The starting design is a nanobody that lies against the loops of an N-acetyltransferase, using all three CDRs and part of its framework.

Target: MSKQKGTLLCSHASWESMDELAGRKIELPCGAIAWWPCHVATQTIGVGTVIGALAHIGRDVVIGDNCRIQGTAYIADKTQIGSEVFIGPGAVITNDRHPPSNGRWSPIMVADKAIIGANATLVAGIRIGEGSVVAAGAVVTKDVPPNEVWGGNPAKFLMGKSAKKQSSTFYRSV

Starting nanobody: DVQLVESGGGLVQPGGSLRLSCAASESISKFYLMAWYRQGPGEQRELVAVITNDGTTIYADSVKGRFTISRDNAKNMVYLLMSNLRPEDTAVYYCNRYYSSPWGQGTQVTVSS

Predicted structure:
Amino acid sequence: MSKQKGTLLCSHASWESMDELAGRKIELPCGAIAWWPCHVATQTIGVGTVIGALAHIGRDVVIGDNCRIQGTAYIADKTQIGSEVFIGPGAVITNDRHPPSNGRWSPIMVADKAIIGANATLVAGIRIGEGSVVAAGAVVTKDVPPNEVWGGNPAKFLMGKSAKKQSSTFYRSV
Amino acid sequence: DVQLVESGGGLVQPGGSLRLSCAASESISKFYLMAWYRQGPGEQRELVAVITNDGTTIYADSVKGRFTISRDNAKNMVYLLMSNLRPEDTAVYYCNRYYSSPWGQGTQVTVSS
């Protein structure tokens, strides 16, 4: 009794419930993993993809293989996400540029190997190119070409990712 | 990695039907998602349909109710049955394991009167 008097606020509350607060792994039929609690309203999720707790995955979303969808990310209905994509925590992927659109949405496409930084916002109707990086906190209002890094609000080109680019002068002009 | 060869395209009148085929160089049973895409003149490649290994499908709004995707894992084939074709369906059609490089050459579908 007395050994709990300094911390006991409610006798039926205990630290034994800490494991429940750490989330619960749910294996989806496709072999992807979702960490409960979360909202997953689509079955079209590829093998090896992991969805973090508190993520929201909308209806008719398609996610490829081996993606990492971090907790608290919001992925709007009809979003198309390729394979090997990283979606940072708190990122918001939208589908309605001028709400309410009464179902005339402009879904976003995020191509393979793209990295979407924490708390980034993707404005409806854009395409995020293969291997591109959207910096944390960016607000992306235009398409991001493949293998480029974009950041800021509104997001702008910051740098390229590949030494394989054929025009180094164009690459350096930014 | 996987080589994909699309076939079955051609010239068809509005309201007509075509069946596209996609032959894969290795077992597609390893890929939970398979898809058809299209690219019209001057347009970006867009998703048309997706199918999972267990038969769940998603269609672009523009083709829903007219197109049917299917797969035969034993034959390493993916199909797209296109019905009630419209001029706006004119495009090069590609199959893939969902937005994965490399892409095949595609098959041309032309819908004109």

Numbering runs sequentially along each chain rather than by an antibody scheme. The binder's CDR1 meets target C30, T44 and G46, while CDR2 covers Q43, T44, D60 and V62. In CDR3, Y98 lies between target segments V62–G64 and I81–G82, and Y99 reaches M109. The framework touches target K78, Q80 and R127. All structures and outcomes here come from computational prediction, with no experiment to confirm them.

## Round 1

What does I58→T do in CDR2?

Prediction: Affinity is lower than for the starting design. The binder's I58 rests against target T44, D60 and V62, and with threonine the model finds no reliable placement. A shorter, more polar side chain probably covers this partly hydrophobic patch less well.

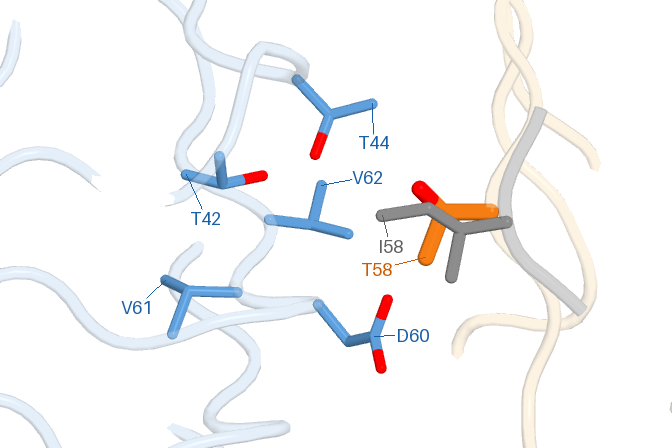
I58→T near target T44, D60 and V62, with the old side chain gray, the new one orange and target residues blue. Only one of the repeated predictions is pictured each time, with dashes for its possible hydrogen bonds; some don't hold up in repeat predictions, and the text doesn't count them.

## Round 2

How does Y98→Q fare in CDR3?

Prediction: The calculation sees little difference, and the start remains the current lead. Tyrosine hydrogen-bonds to the backbone of target V62 and I81 and contacts several nearby residues. Glutamine touches only G64, while binder Y99 picks up target A111. The contacts do not explain why so much is lost so cheaply.

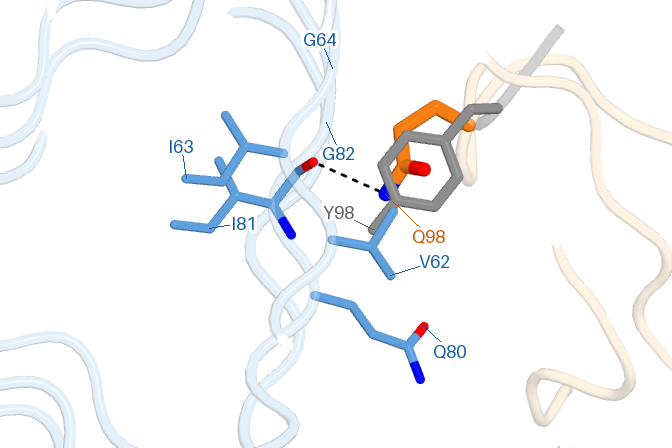
Y98→Q among target V62, G64 and I81.

## Round 3

What about I58→T/Y98→F?

Prediction: The pair is inferior by the score. No dependable pose emerges. Phenylalanine lacks the hydroxyl that bonds to the target backbone, but T58 is unfavorable alone, so we cannot blame F98.

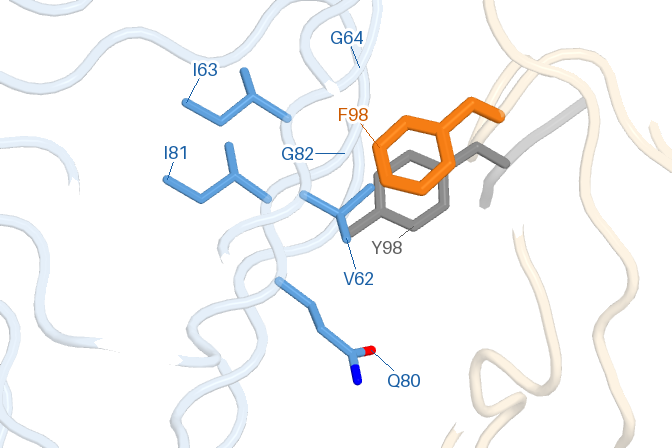
Y98→F beside target V62, I81 and G82.

## Round 4

What happens with Y98→E/Y99→E?

Prediction: The variant is expected to bind more weakly, and its placement is uncertain. Two rings that contact target V62, I81, G82 and M109 give way to two negative charges. Lost packing may contribute, as may repulsion from target D65 and D112.

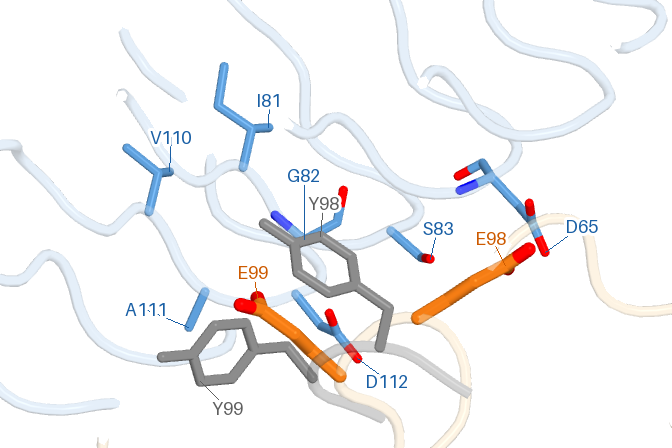
Y98→E/Y99→E laid onto the earlier pose, near target D65, G82 and D112.

## Round 5

Where does I58→L/Y99→W take us?

Prediction: Affinity is higher, and this variant becomes the current lead. Leucine keeps the contacts with target T44, D60 and V62. Tryptophan retains M109 but gives up G82. A closer hydrophobic fit is plausible, though neither substitution is isolated.

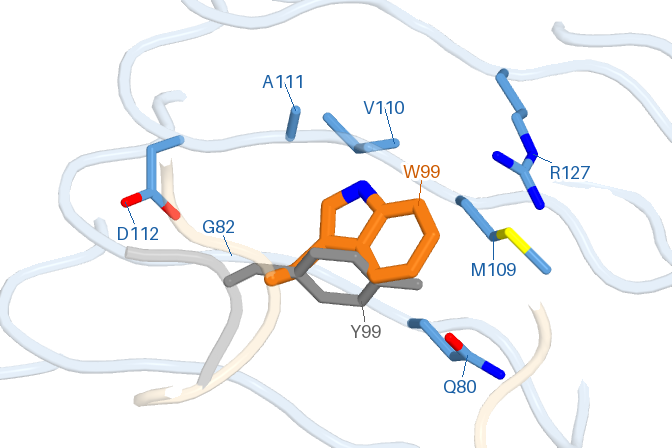
Y99→W near target Q80, G82 and M109.

## Round 6

How does the lead respond to L58→K/S100→G?

Prediction: The calculation strongly disfavors the pair and cannot settle on a pose. Lysine could in principle pair with target D60, but it brings charge to the patch leucine covers at T44 and V62. Glycine removes a marginal contact with target D112 and may loosen CDR3. Either could be responsible.

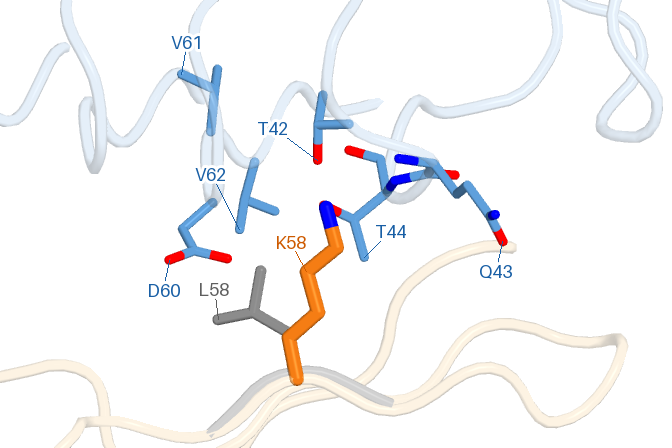
L58→K laid onto the earlier pose, beside target T44, D60 and V62.

## Round 7

What follows from Y32→L/W99→M?

Prediction: Binding is modelled as weaker than the lead's. In CDR1, leucine keeps tyrosine's contact with target C30 and trades I45 for G46 and V47. Methionine leaves target M109 for Q80 and G82. Both still touch the target, so the contacts reveal no clear culprit.

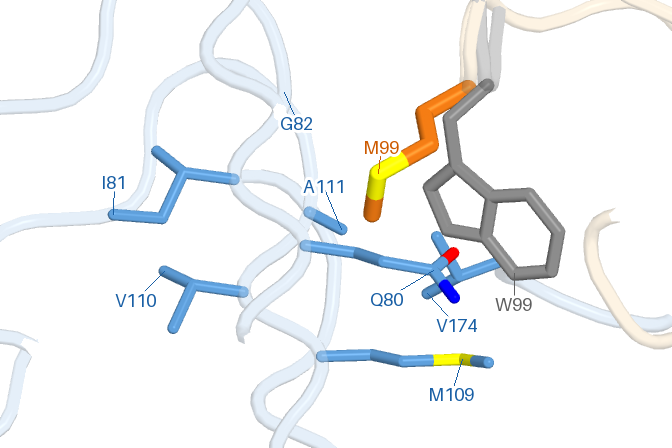
W99→M near target Q80, G82 and M109.

## Round 8

What does L58→T/Y98→F do to this lead?

Prediction: The result is inferior by the score, with no trustworthy pose. It replaces the leucine over target V62 and removes the hydroxyl bonded to the I81 backbone. Every variant with T58 has fallen behind, which points to threonine and leaves F98 unresolved.

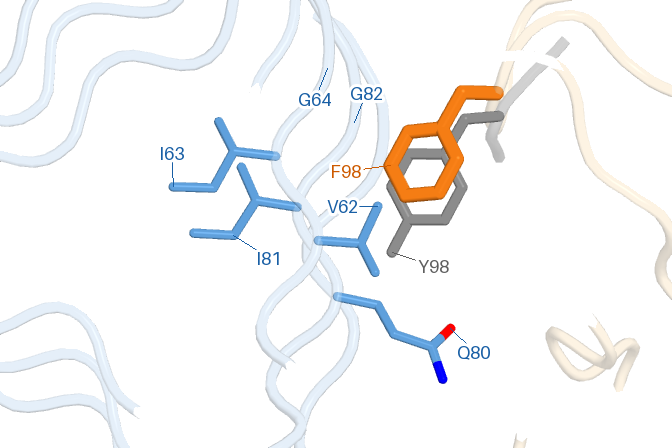
Y98→F among target V62, Q80 and I81.

## Round 9

And K30→R/Y98→G?

Prediction: Affinity is essentially unchanged, so the lead stays. Binder K30 has no stable partner, and arginine only grazes target D65. Glycine gives up the ring's packing and its hydrogen bond to target I81, merely brushing D112, while binder L58 loses V62. The contacts do not account for this tolerance, but Y98 again seems dispensable.

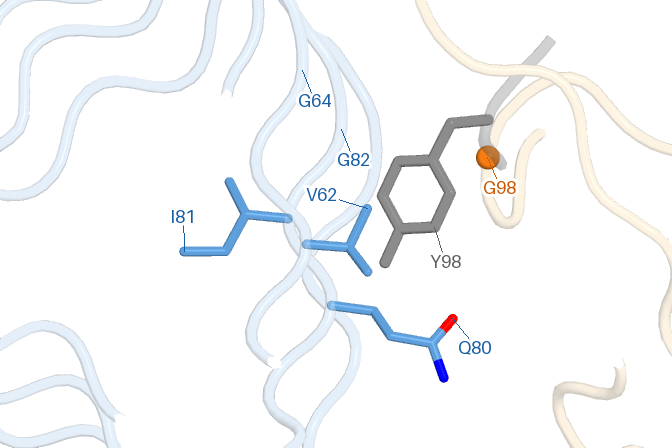
Y98→G beside target V62, Q80 and I81.

## Round 10

What is the effect of Y32→V/R97→I?

Prediction: Affinity is much lower, and the model cannot place the binder with confidence. Valine replaces the ring lying against target C30 and I45, and isoleucine cannot form the salt bridge that binder R97 makes with target D65. Leaving that acid unpaired may be costly, although valine could share the blame.

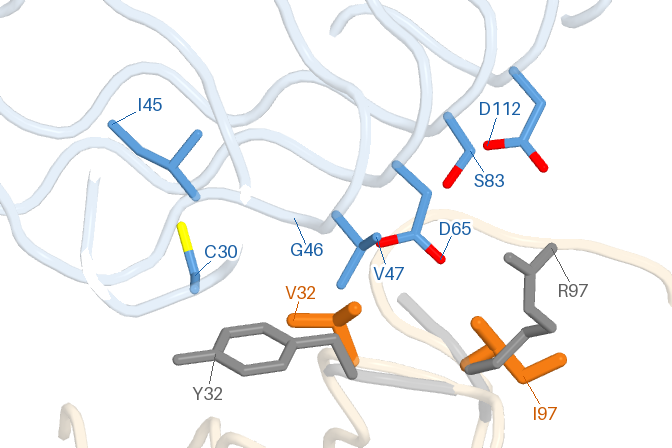
Y32→V/R97→I laid onto the earlier pose, near target C30, I45 and D65.

## Round 11

How does Y32→S compare?

Prediction: This variant is expected to bind more tightly and becomes the current lead. Serine leaves target C30 and I45 to nestle against G46 and V47, hydrogen-bonding to the V47 backbone and to D65. A small hydroxyl side chain appears to suit these polar groups, even though binder D61 now sits near the like-charged target D60.

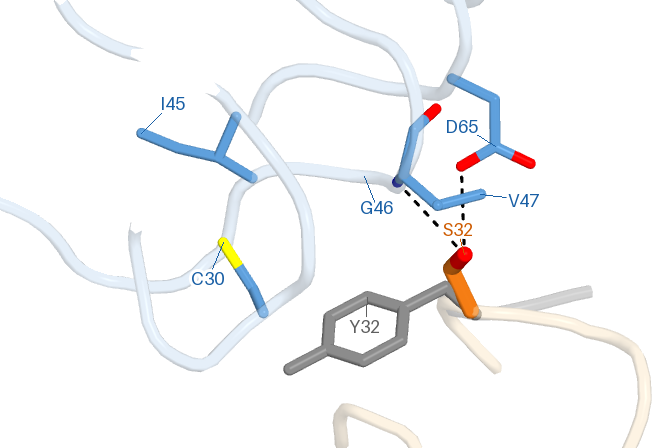
Y32→S near target G46, V47 and D65.

## Round 12

What does S32→K do at the same position?

Prediction: It is heavily disfavored by the calculation, and no convincing pose remains. Lysine might seem a natural partner for target D65, but it is probably too long to reproduce serine's close hydrogen bonds to that acid and the V47 backbone.

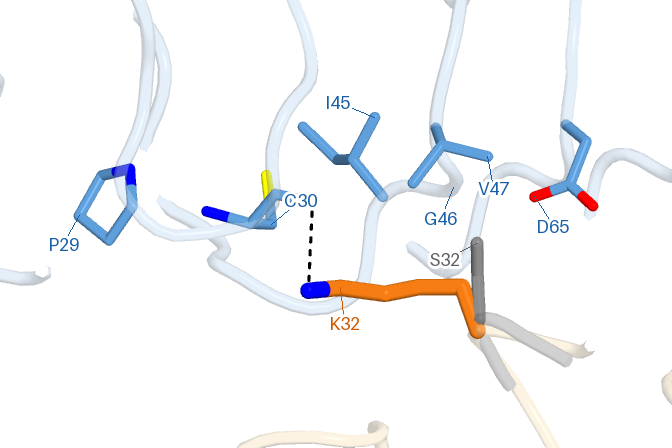
S32→K beside target G46, V47 and D65.

## Round 13

What does Y98→F do alone?

Prediction: It is superior by the score and takes over as the current lead. The hydrogen bonds to the backbone of target V62 and I81 disappear, and the ring lies against V62, Q80, I81 and G82. Binder W99, S100 and S101 gain hydrogen bonds to target Q80, D112 and E130, respectively, and the close approach of binder D61 to target D60 is relieved. Losing the hydroxyl may let CDR3 settle more comfortably. The earlier setbacks with F98 probably reflect T58, though the background also differs.

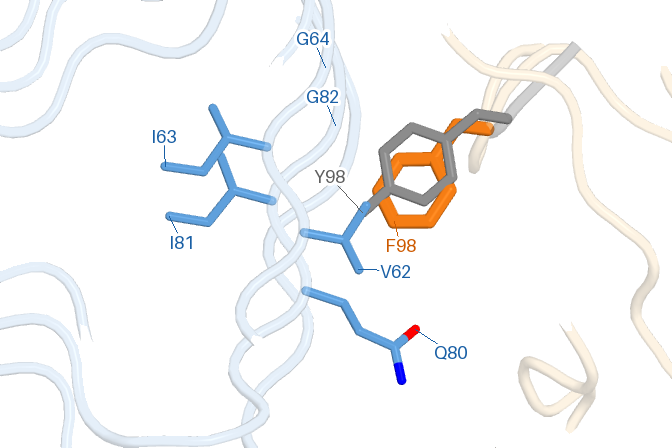
Y98→F among target V62, Q80, I81 and G82.

## Round 14

How does S32→K/L33→F turn out?

Prediction: Binding is computed to be far weaker. Lysine loses serine's hydrogen bonds and only skims target C30, I45 and D65. Where leucine has faint contacts, F33 presses against target T44, I45 and V62–G64, but binder V50 and L58 lose V62, and T52 loses T44. The ring may crowd out CDR2, yet K32 alone already causes a large drop.

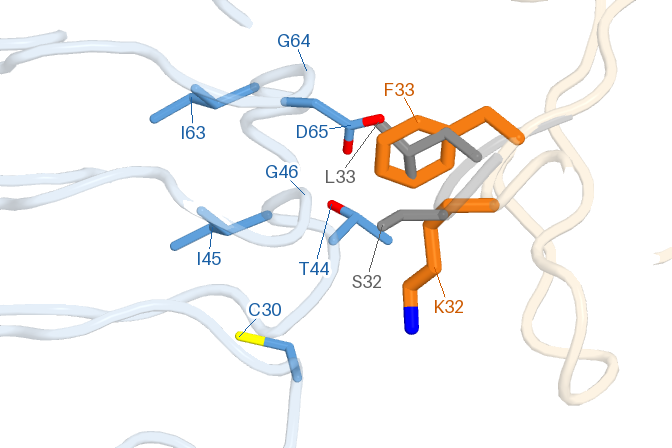
S32→K/L33→F near target T44, I45, G64 and D65.

## Round 15

What comes of W99→M/S100→K?

Prediction: Affinity is higher, and the pair is carried forward. Methionine stays against target Q80 but loses tryptophan's hydrogen bond there and its contact with M109. Lysine replaces serine's hydrogen bond to target D112 with a salt bridge and also hydrogen-bonds to S83. Elsewhere, binder F98 trades target G82 for G64, the framework releases R127, and binder D61 again nears target D60. The salt bridge is a plausible source of the gain, but the substitutions are not separated.

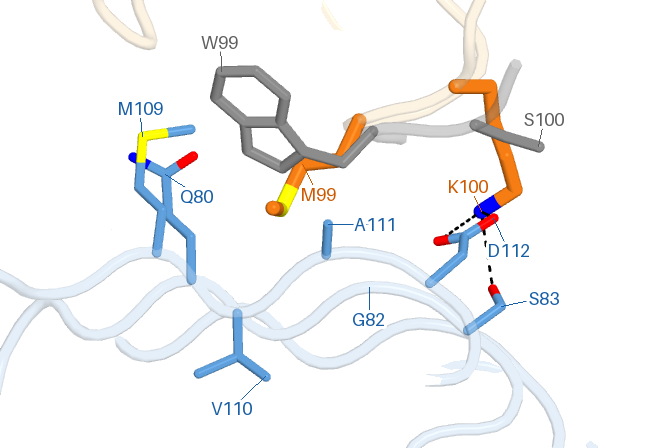
W99→M/S100→K near target Q80, S83 and D112.

## The resulting design

The best design carries Y32→S/I58→L/Y98→F/Y99→M/S100→K. It is predicted to bind much more tightly than the start, with a confidently modelled interface.

Final nanobody: DVQLVESGGGLVQPGGSLRLSCAASESISKFSLMAWYRQGPGEQRELVAVITNDGTTLYADSVKGRFTISRDNAKNMVYLLMSNLRPEDTAVYYCNRFMKSPWGQGTQVTVSS

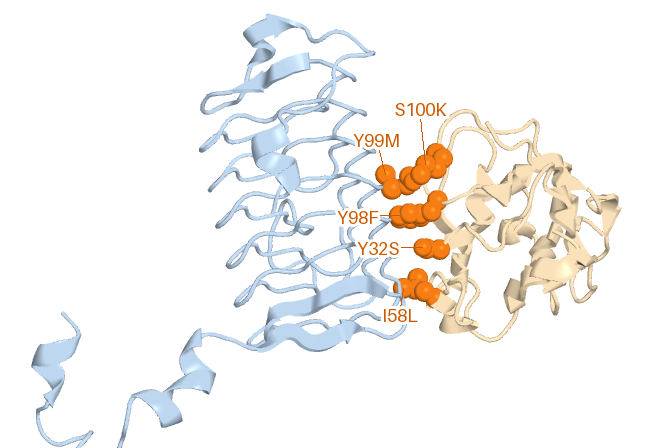
The whole final complex, with the target pale blue, the binder pale orange and side chains that differ from the start as orange spheres.

What does this target want from a binder? The predictions favor a small hydrogen-bonding residue at binder position 32, facing the target's V47 backbone and D65. They favor a branched hydrophobic side chain at 58, joining binder V50 and T52 over target V62 and T44. In CDR3, phenylalanine is preferred at 98, between target V62 and I81, although smaller residues can be tolerated. Methionine at 99 with lysine at 100 suits the surface around target Q80, S83 and D112. Binder L47 and D61 add framework contacts with target Q80 and K78.

The calculation argues against lysine at 32, threonine at 58 and paired glutamates at 98 and 99. Lysine at 58 and the loss of R97 also deserve caution, though each appears only alongside another substitution. A nearby acid does not by itself justify a positive charge, since the side chain must also fit the space.